Shaping a nanobody to the helices of ribosomal protein bS20

An arginine on one helix of the small ribosomal subunit protein bS20 lies beside three phenylalanines of our starting nanobody. The target comes from the bacterial FCB group, and this helical site combines many basic side chains with small residues and a pair of isoleucines. Every structure and binding outcome here is computed, with nothing measured in an experiment.

Target sequence: MVREPRSPSARTAGRERRFPRFEKRELPVPTLKASKKSLRQARQRRIRNKGAMSTMRGAIKRVRQAGDGESARAALSSAISIIDRTVRKGVLHANTGSRYKSRLSRHVQKLG

Starting nanobody: EVQLVESGGGLVQAGGSLRLSCVASGIGSSLDFMAWYRQPPGNERDWVATIFDDYTFYADSVKGRFTVSRDNAKNTLYLQMNSLEPEDTATYYCWDFFKDIWGQGTLVTVSS

Folding the sequences together gives this model.
Amino acid sequence: MVREPRSPSARTAGRERRFPRFEKRELPVPTLKASKKSLRQARQRRIRNKGAMSTMRGAIKRVRQAGDGESARAALSSAISIIDRTVRKGVLHANTGSRYKSRLSRHVQKLG
Amino acid sequence: EVQLVESGGGLVQAGGSLRLSCVASGIGSSLDFMAWYRQPPGNERDWVATIFDDYTFYADSVKGRFTVSRDNAKNTLYLQMNSLEPEDTATYYCWDFFKDIWGQGTLVTVSS
């Protein structure tokens, strides 16, 4: 797959080397080049997000499978951190993250 | 300014072993939250393993055969791959969760 050698930051439009912004303002639809970059970035995010979700699910599973309260509390601390970071990266909605943390905390509390 | 460089790939017979390395360099690099992904020929990149602090997580397809570890003194992440099968043929990438950066990849080819 050929990758564009452009800067990873897309917030400046200088990467197109001409006056792309005013031409594109007449046509509010992205250019073909901008569309290809947007699709590639979305694919990369999807791939990254899939791994982050799998990691988070593994952390949740470790908490649920812990056999005693001490190991469960240690695993819970790690799972909470992973959930929080998954939310911060935009992979998981904050409300979902809060629900996961609440459920896991109650589970661990029942173990003593 | 942080860069990841994978190495250790090569050609190996089915049933064999390889140890991949991912060296992190640059100011502010850390190995606290790292992952391995792989991209089989003609397919999308897929998650393999994650290390977060002292916890490790594995995809079902590699659990029991692969081990992720790190050496903070050498700023290096490792993937020990045992009992390799042709389906493990892929380019392997390390990924830094905090910085959202990838290495360039190292090719592993497992022949039958």

Numbering runs sequentially along each chain, without an antibody scheme. A script chooses the replacements, all in the nanobody. Each design is made from and compared with the reference, meaning the best design so far.

1. Problem: What does Y55D do in CDR2? Solution: Predicted affinity increases. The tyrosine rests against target R62 and S78 and hydrogen bonds to the backbone of A74. Aspartate instead forms a salt bridge with R62 and a hydrogen bond to S78, while nanobody F57 gains contact with R62. A small acid seems to suit this basic, polar spot better than a ring. Y55D enters the reference.

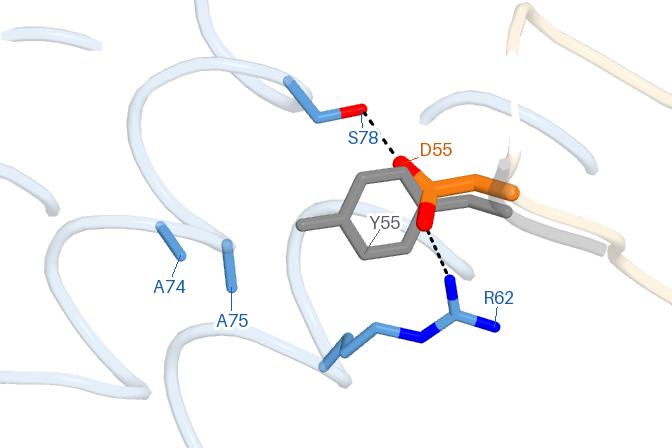
Y55D near target R62, A74, A75 and S78, with the old side chain gray, the new one orange and target residues blue. The close-ups each come from a single predicted structure, whose polar contacts are dashed; only those that persist from model to model count as bonds in the text.

2. Problem: How does D32E in CDR1 fare? Solution: It is computed to be favorable. Aspartate has no lasting contact with the target, whereas glutamate forms a salt bridge with target R85. The charge is the same, so the extra methylene probably supplies the necessary reach. D32E is carried forward.

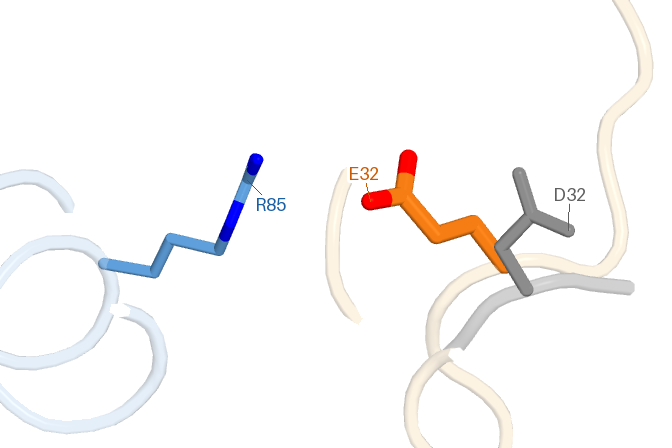
D32E beside target R85.

3. Problem: What follows from combining F52M and D55K in CDR2? Solution: Predicted affinity is far lower, and no reliable binding arrangement emerges. In the reference, F52 lies against target S81, I82 and R85, and D55 pairs with R62. Methionine removes a flat packing surface, while lysine brings positive charge toward an arginine. Either could be responsible, and both are dropped.

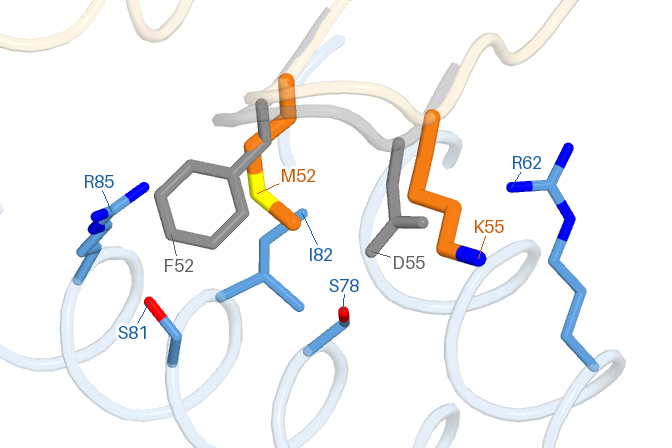
F52M and D55K with target R62, S78, S81, I82 and R85.

4. Problem: Does S29A in CDR1 matter? Solution: It is predicted to be harmless, though no help. Neither serine nor alanine keeps a contact with the target, so losing the hydroxyl presumably costs the interface nothing. The reference retains serine.

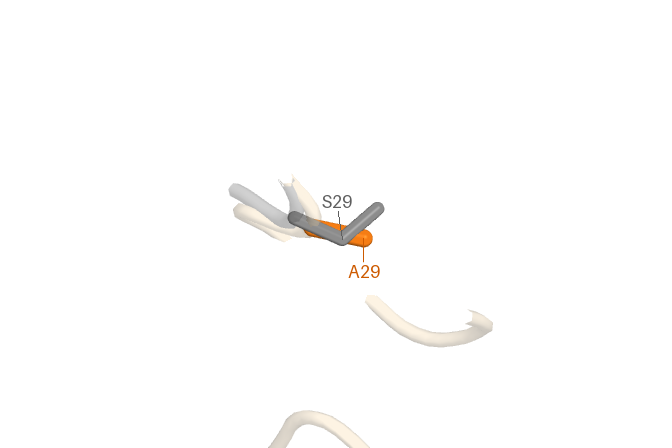
S29A, with no target residue close enough to be drawn.

5. Problem: What happens with T50Q in CDR2 and K99E in CDR3? Solution: This is a much poorer predicted binder, with no dependable placement on the target. Nanobody T50 normally touches and hydrogen bonds to target T55, while K99 has no steady partner. The longer glutamine may crowd a close fit, but the paired design cannot clear K99E of blame. Neither is kept.

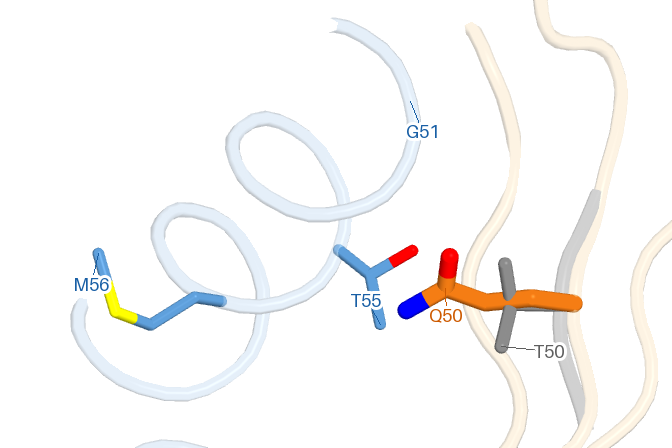
T50Q, with the variant laid onto the earlier design's pose, near target G51, T55 and M56.

6. Problem: How does D55F in CDR2 compare with the reference? Solution: Predicted affinity decreases. Phenylalanine lies against target R62, A74, A75 and S78, but gives up the salt bridge and hydrogen bond, and nanobody F57 loses touch with R62. With tyrosine also trailing aspartate, this position appears to value polar pairing over broad packing. D55 stays.

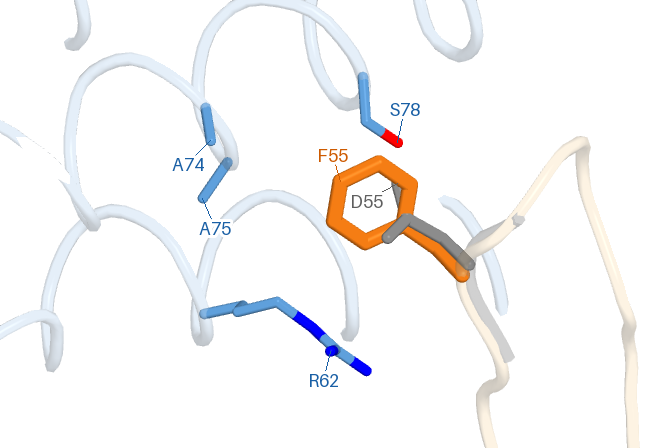
D55F among target R62, A74, A75 and S78.

7. Problem: What do F98Y and D100K do together in CDR3? Solution: They are computed to be strongly unfavorable. Tyrosine still lies against target R85 and adds a hydrogen bond to it, but the backbone bond to K89 disappears. Lysine finds no partner where D100 pairs with target R48, and nanobody F97 trades R85 for A52. Charge repulsion is plausible, although neither replacement is tested alone. The reference is unchanged.

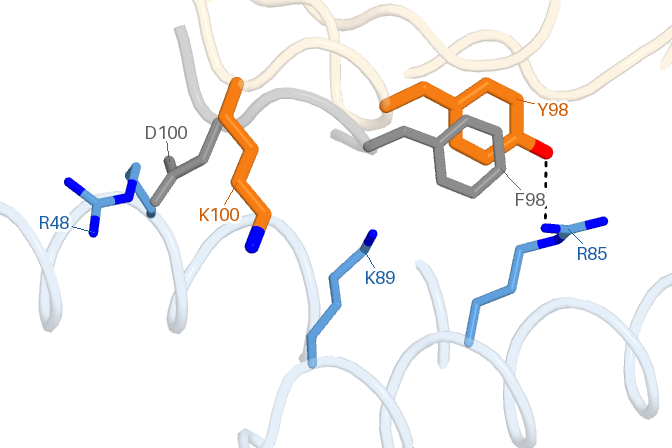
F98Y and D100K with target R48, R85 and K89.

8. Problem: What is the effect of F97Y in CDR3? Solution: Predicted affinity is lower. Phenylalanine packs against target R85 and K89, and its backbone hydrogen bonds to K89. Tyrosine preserves the K89 contacts but exchanges packing against R85 for a hydrogen bond to that residue's backbone. The new bond apparently does not repay the lost packing, so F97 remains.

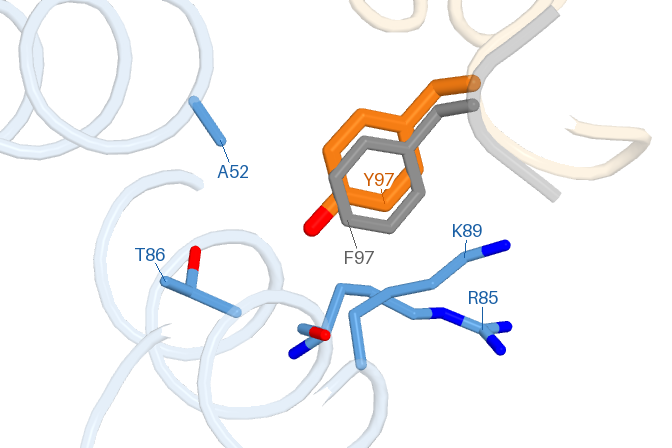
F97Y near target A52, R85, T86 and K89.

9. Problem: What comes of F52K in CDR2 with F98P in CDR3? Solution: Predicted affinity decreases sharply, and the nanobody shifts on the target. Position 52 leaves target S81, I82 and R85 and merely grazes S38. Proline loses the contacts of F98 with R85 and K89, and the backbone bond from F97 to K89 goes too. Lysine may be repelled by this basic face, and proline may distort the loop. Both are discarded.

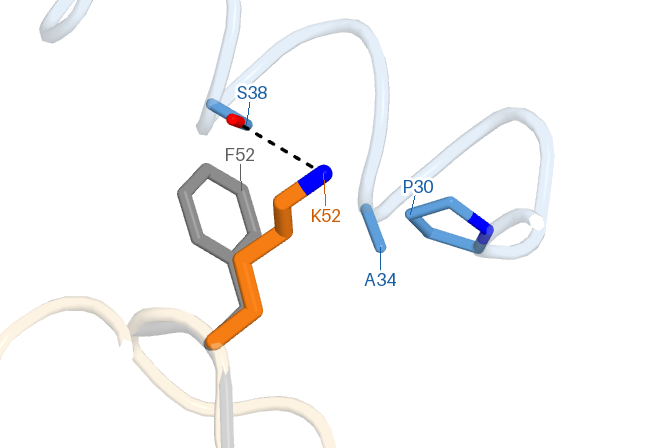
F52K, with the old binder laid onto the new pose, near target P30, A34 and S38.

10. Problem: How does F97L in CDR3 perform? Solution: It is predicted to be very harmful. Leucine only brushes target R48, losing both the packing against R85 and K89 and the backbone hydrogen bond. Hydrophobicity alone seems insufficient, since a flat ring can lie along those long side chains in a way that a branched one may not. The reference keeps F97.

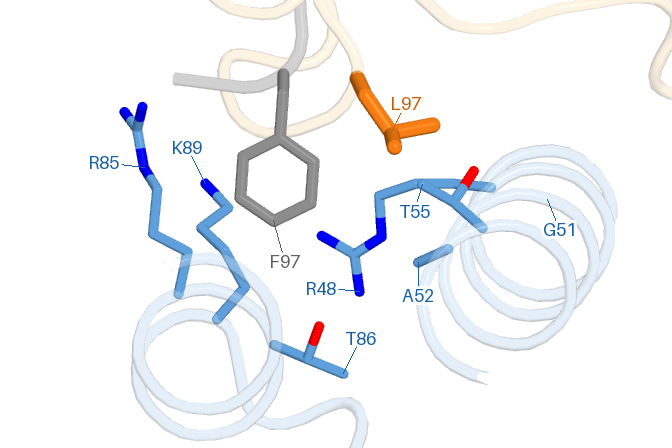
F97L among target R48, A52, R85, T86 and K89.

11. Problem: What about F52H in CDR2 together with F97I in CDR3? Solution: Predicted affinity is much lower, and the complex cannot be modelled with confidence. Both original rings lie against the target helix running from S81 to K89. Histidine is smaller and more polar, and isoleucine is not aromatic. The leucine result makes F97I a suspect, but its share is unknown. Neither is adopted.

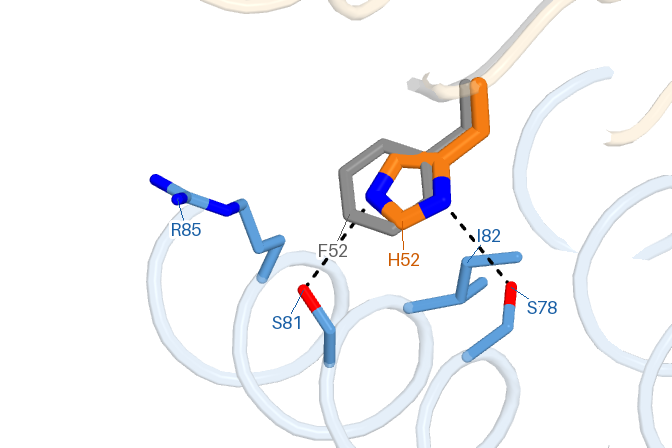
F52H near target S78, S81, I82 and R85.

12. Problem: What results from F33W in CDR1 plus F98D in CDR3? Solution: This is a better predicted binder. Where F33 touches only target R85, tryptophan also reaches A52, T55 and I82, spanning two helices. Aspartate replaces packing against R85 with a salt bridge and preserves the backbone bond to K89. Wider coverage and charge pairing could each contribute, and both replacements join the reference.

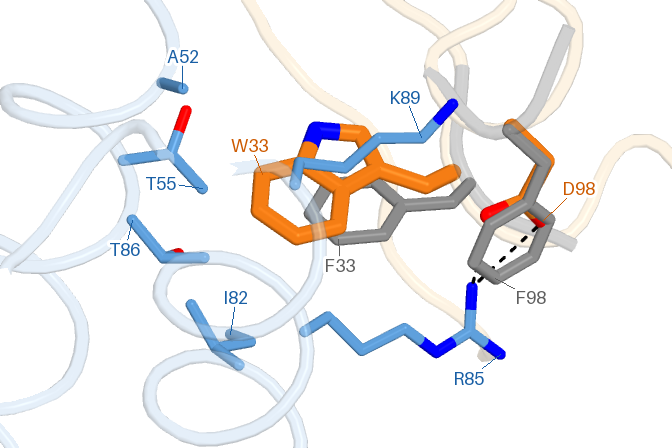
F33W and F98D with target A52, T55, I82, R85 and K89.

13. Problem: What changes with E32M in CDR1 and D100N in CDR3? Solution: Predicted affinity is about the same. Methionine barely meets target R85, and asparagine swaps the salt bridge with R48 for a hydrogen bond to K89. Nanobody W33 and F97 lose some packing, while Y37, D46 and F97 gain contacts around target I47, K50 and G51. Those gains may offset the two lost salt bridges. The reference stands.

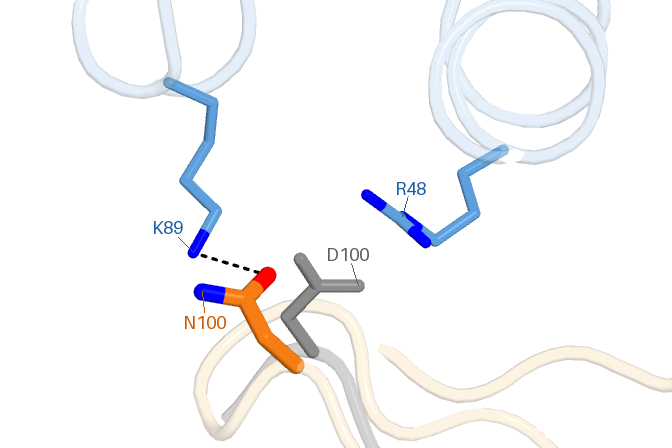
D100N with target R48 and K89.

14. Problem: How does W95L in CDR3 fare? Solution: It is computed to be roughly neutral. Leucine rests against target R48 just as tryptophan does, suggesting that this contact needs no large ring. Elsewhere, nanobody E32 loses its salt bridge, W33 trades target A52 and T55 for K89, and Y37 and F97 each gain a contact. W95 is retained.

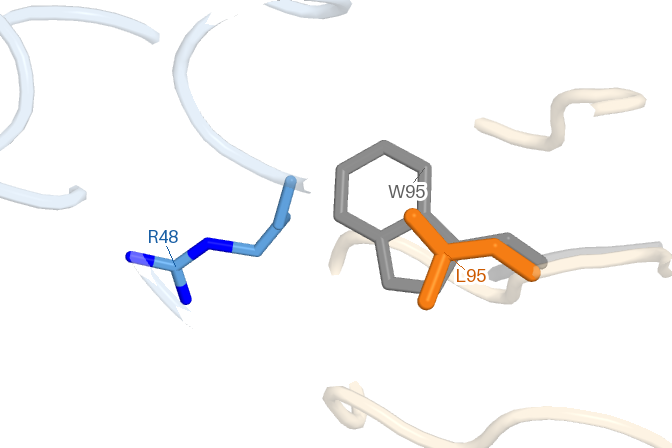
W95L beside target R48.

15. Problem: What does W33Y do in CDR1? Solution: Predicted affinity hardly moves. Tyrosine maintains contact with target R85 but gives up A52, T55 and I82. The wider reach of tryptophan therefore looks dispensable, which cautions against crediting it for the gain in design 12. The reference keeps W33.

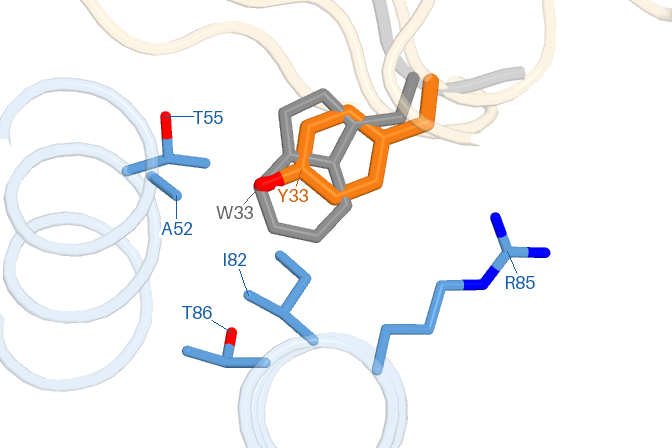
W33Y near target A52, T55, I82, R85 and T86.

16. Problem: And what does W33I do at the same position? Solution: It is computed to be unfavorable. Isoleucine makes only glancing contact with target I82 and R85, although nanobody F52 picks up S78. Phenylalanine, tryptophan and tyrosine all pack against R85 from here, so an aromatic face seems to be the useful feature. W33 stays.

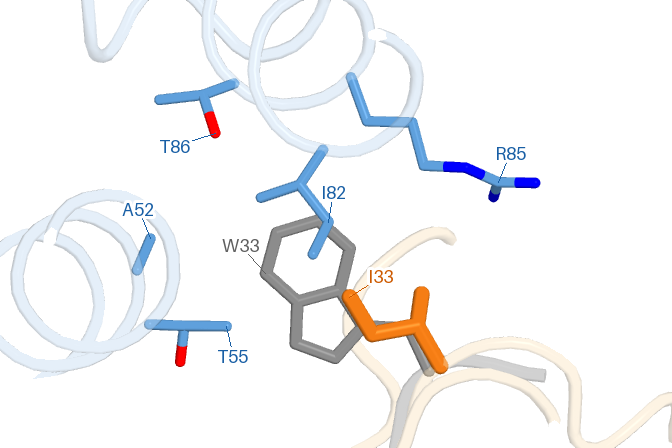
W33I near target A52, T55, I82, R85 and T86.

17. Problem: What is the effect of D98E in CDR3? Solution: It is predicted to be harmless, with no clear gain. Glutamate preserves the salt bridge with target R85 and the backbone bond to K89, while nanobody E44 loses its bridge to target R43. Unlike position 32, this one apparently reaches R85 with either acid. D98 remains.

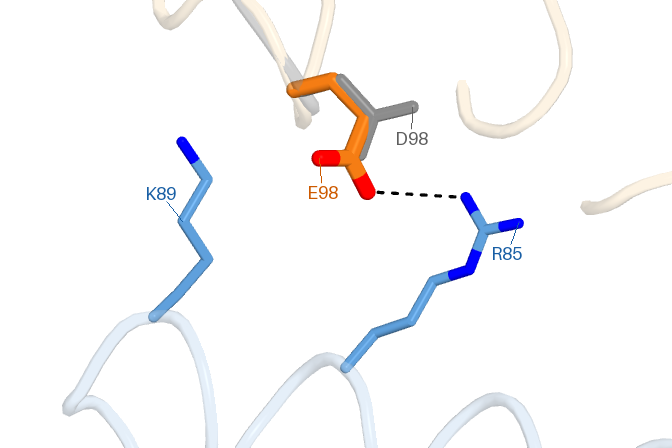
D98E with target R85 and K89.

18. Problem: How does F57T in CDR2 turn out? Solution: It gives a poorer predicted binder. The ring covers target T55, G58, A59, R62 and I82, whereas threonine offers only a hydrogen bond to R62. Nanobody Y37 gains hydrogen bonds and W33 reaches K89, but F97 loses its packing against R85 and K89. Small target residues probably leave a shallow hollow that threonine cannot fill. F57 is kept.

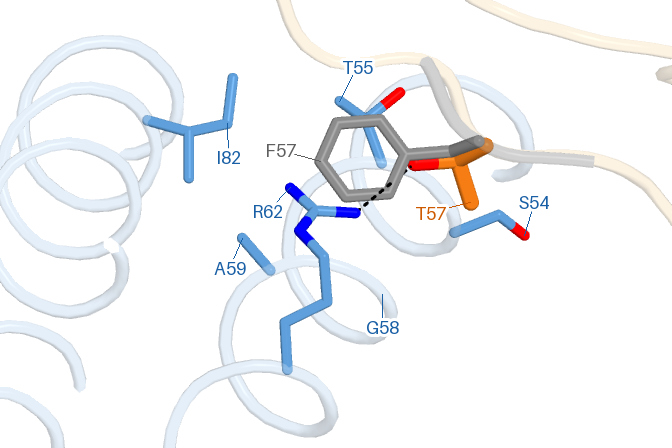
F57T near target T55, G58, A59, R62 and I82.

The best design overall is design 12, which carries D32E, F33W, Y55D and F98D. Its predicted affinity is far higher than that of the starting nanobody, and its interface is modelled with confidence.

Final nanobody: EVQLVESGGGLVQAGGSLRLSCVASGIGSSLEWMAWYRQPPGNERDWVATIFDDDTFYADSVKGRFTVSRDNAKNTLYLQMNSLEPEDTATYYCWDFDKDIWGQGTLVTVSS

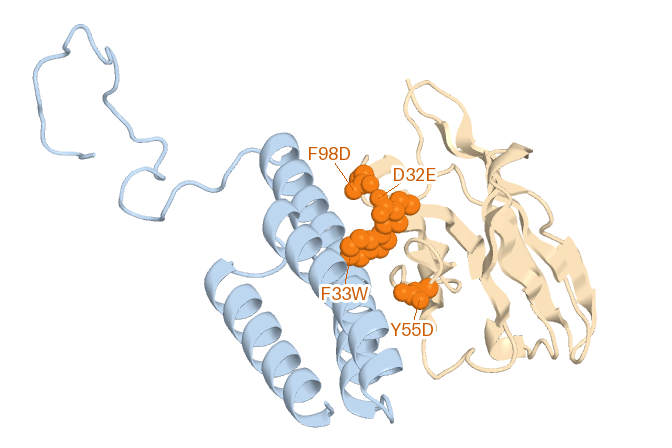
The whole final complex, with the target pale blue, the nanobody pale orange and side chains that differ from the start as orange spheres.

For this target, the predictions favor aromatic rings against the helices and acids within reach of the arginines. On the nanobody, that means phenylalanine at 97 against target R85 and K89, phenylalanine at 57 over G58 and A59, and a ring such as tryptophan or tyrosine at 33. F52 and T50 look worth preserving, although they are only ever replaced alongside another residue. Framework Y37, E44, R45 and W47 contact the target from R43 to S54 and are untested.

Among the acids, the predictions favor aspartate at 55 for target R62 and glutamate over aspartate at 32 for R85, with either acid serving at 98. Not every salt bridge appears essential, since those from 32 and 100 can go together at little predicted cost once W33 and D98 are present. Positions 29 and 95 tolerate the smaller side chains tried.

The predictions disfavor branched aliphatic side chains at 33 and 97, and giving up ring packing for a hydrogen bond at 57 or 97. They also argue for caution with lysine facing this basic surface: every design that introduces one is a far poorer predicted binder, though each carries a second replacement.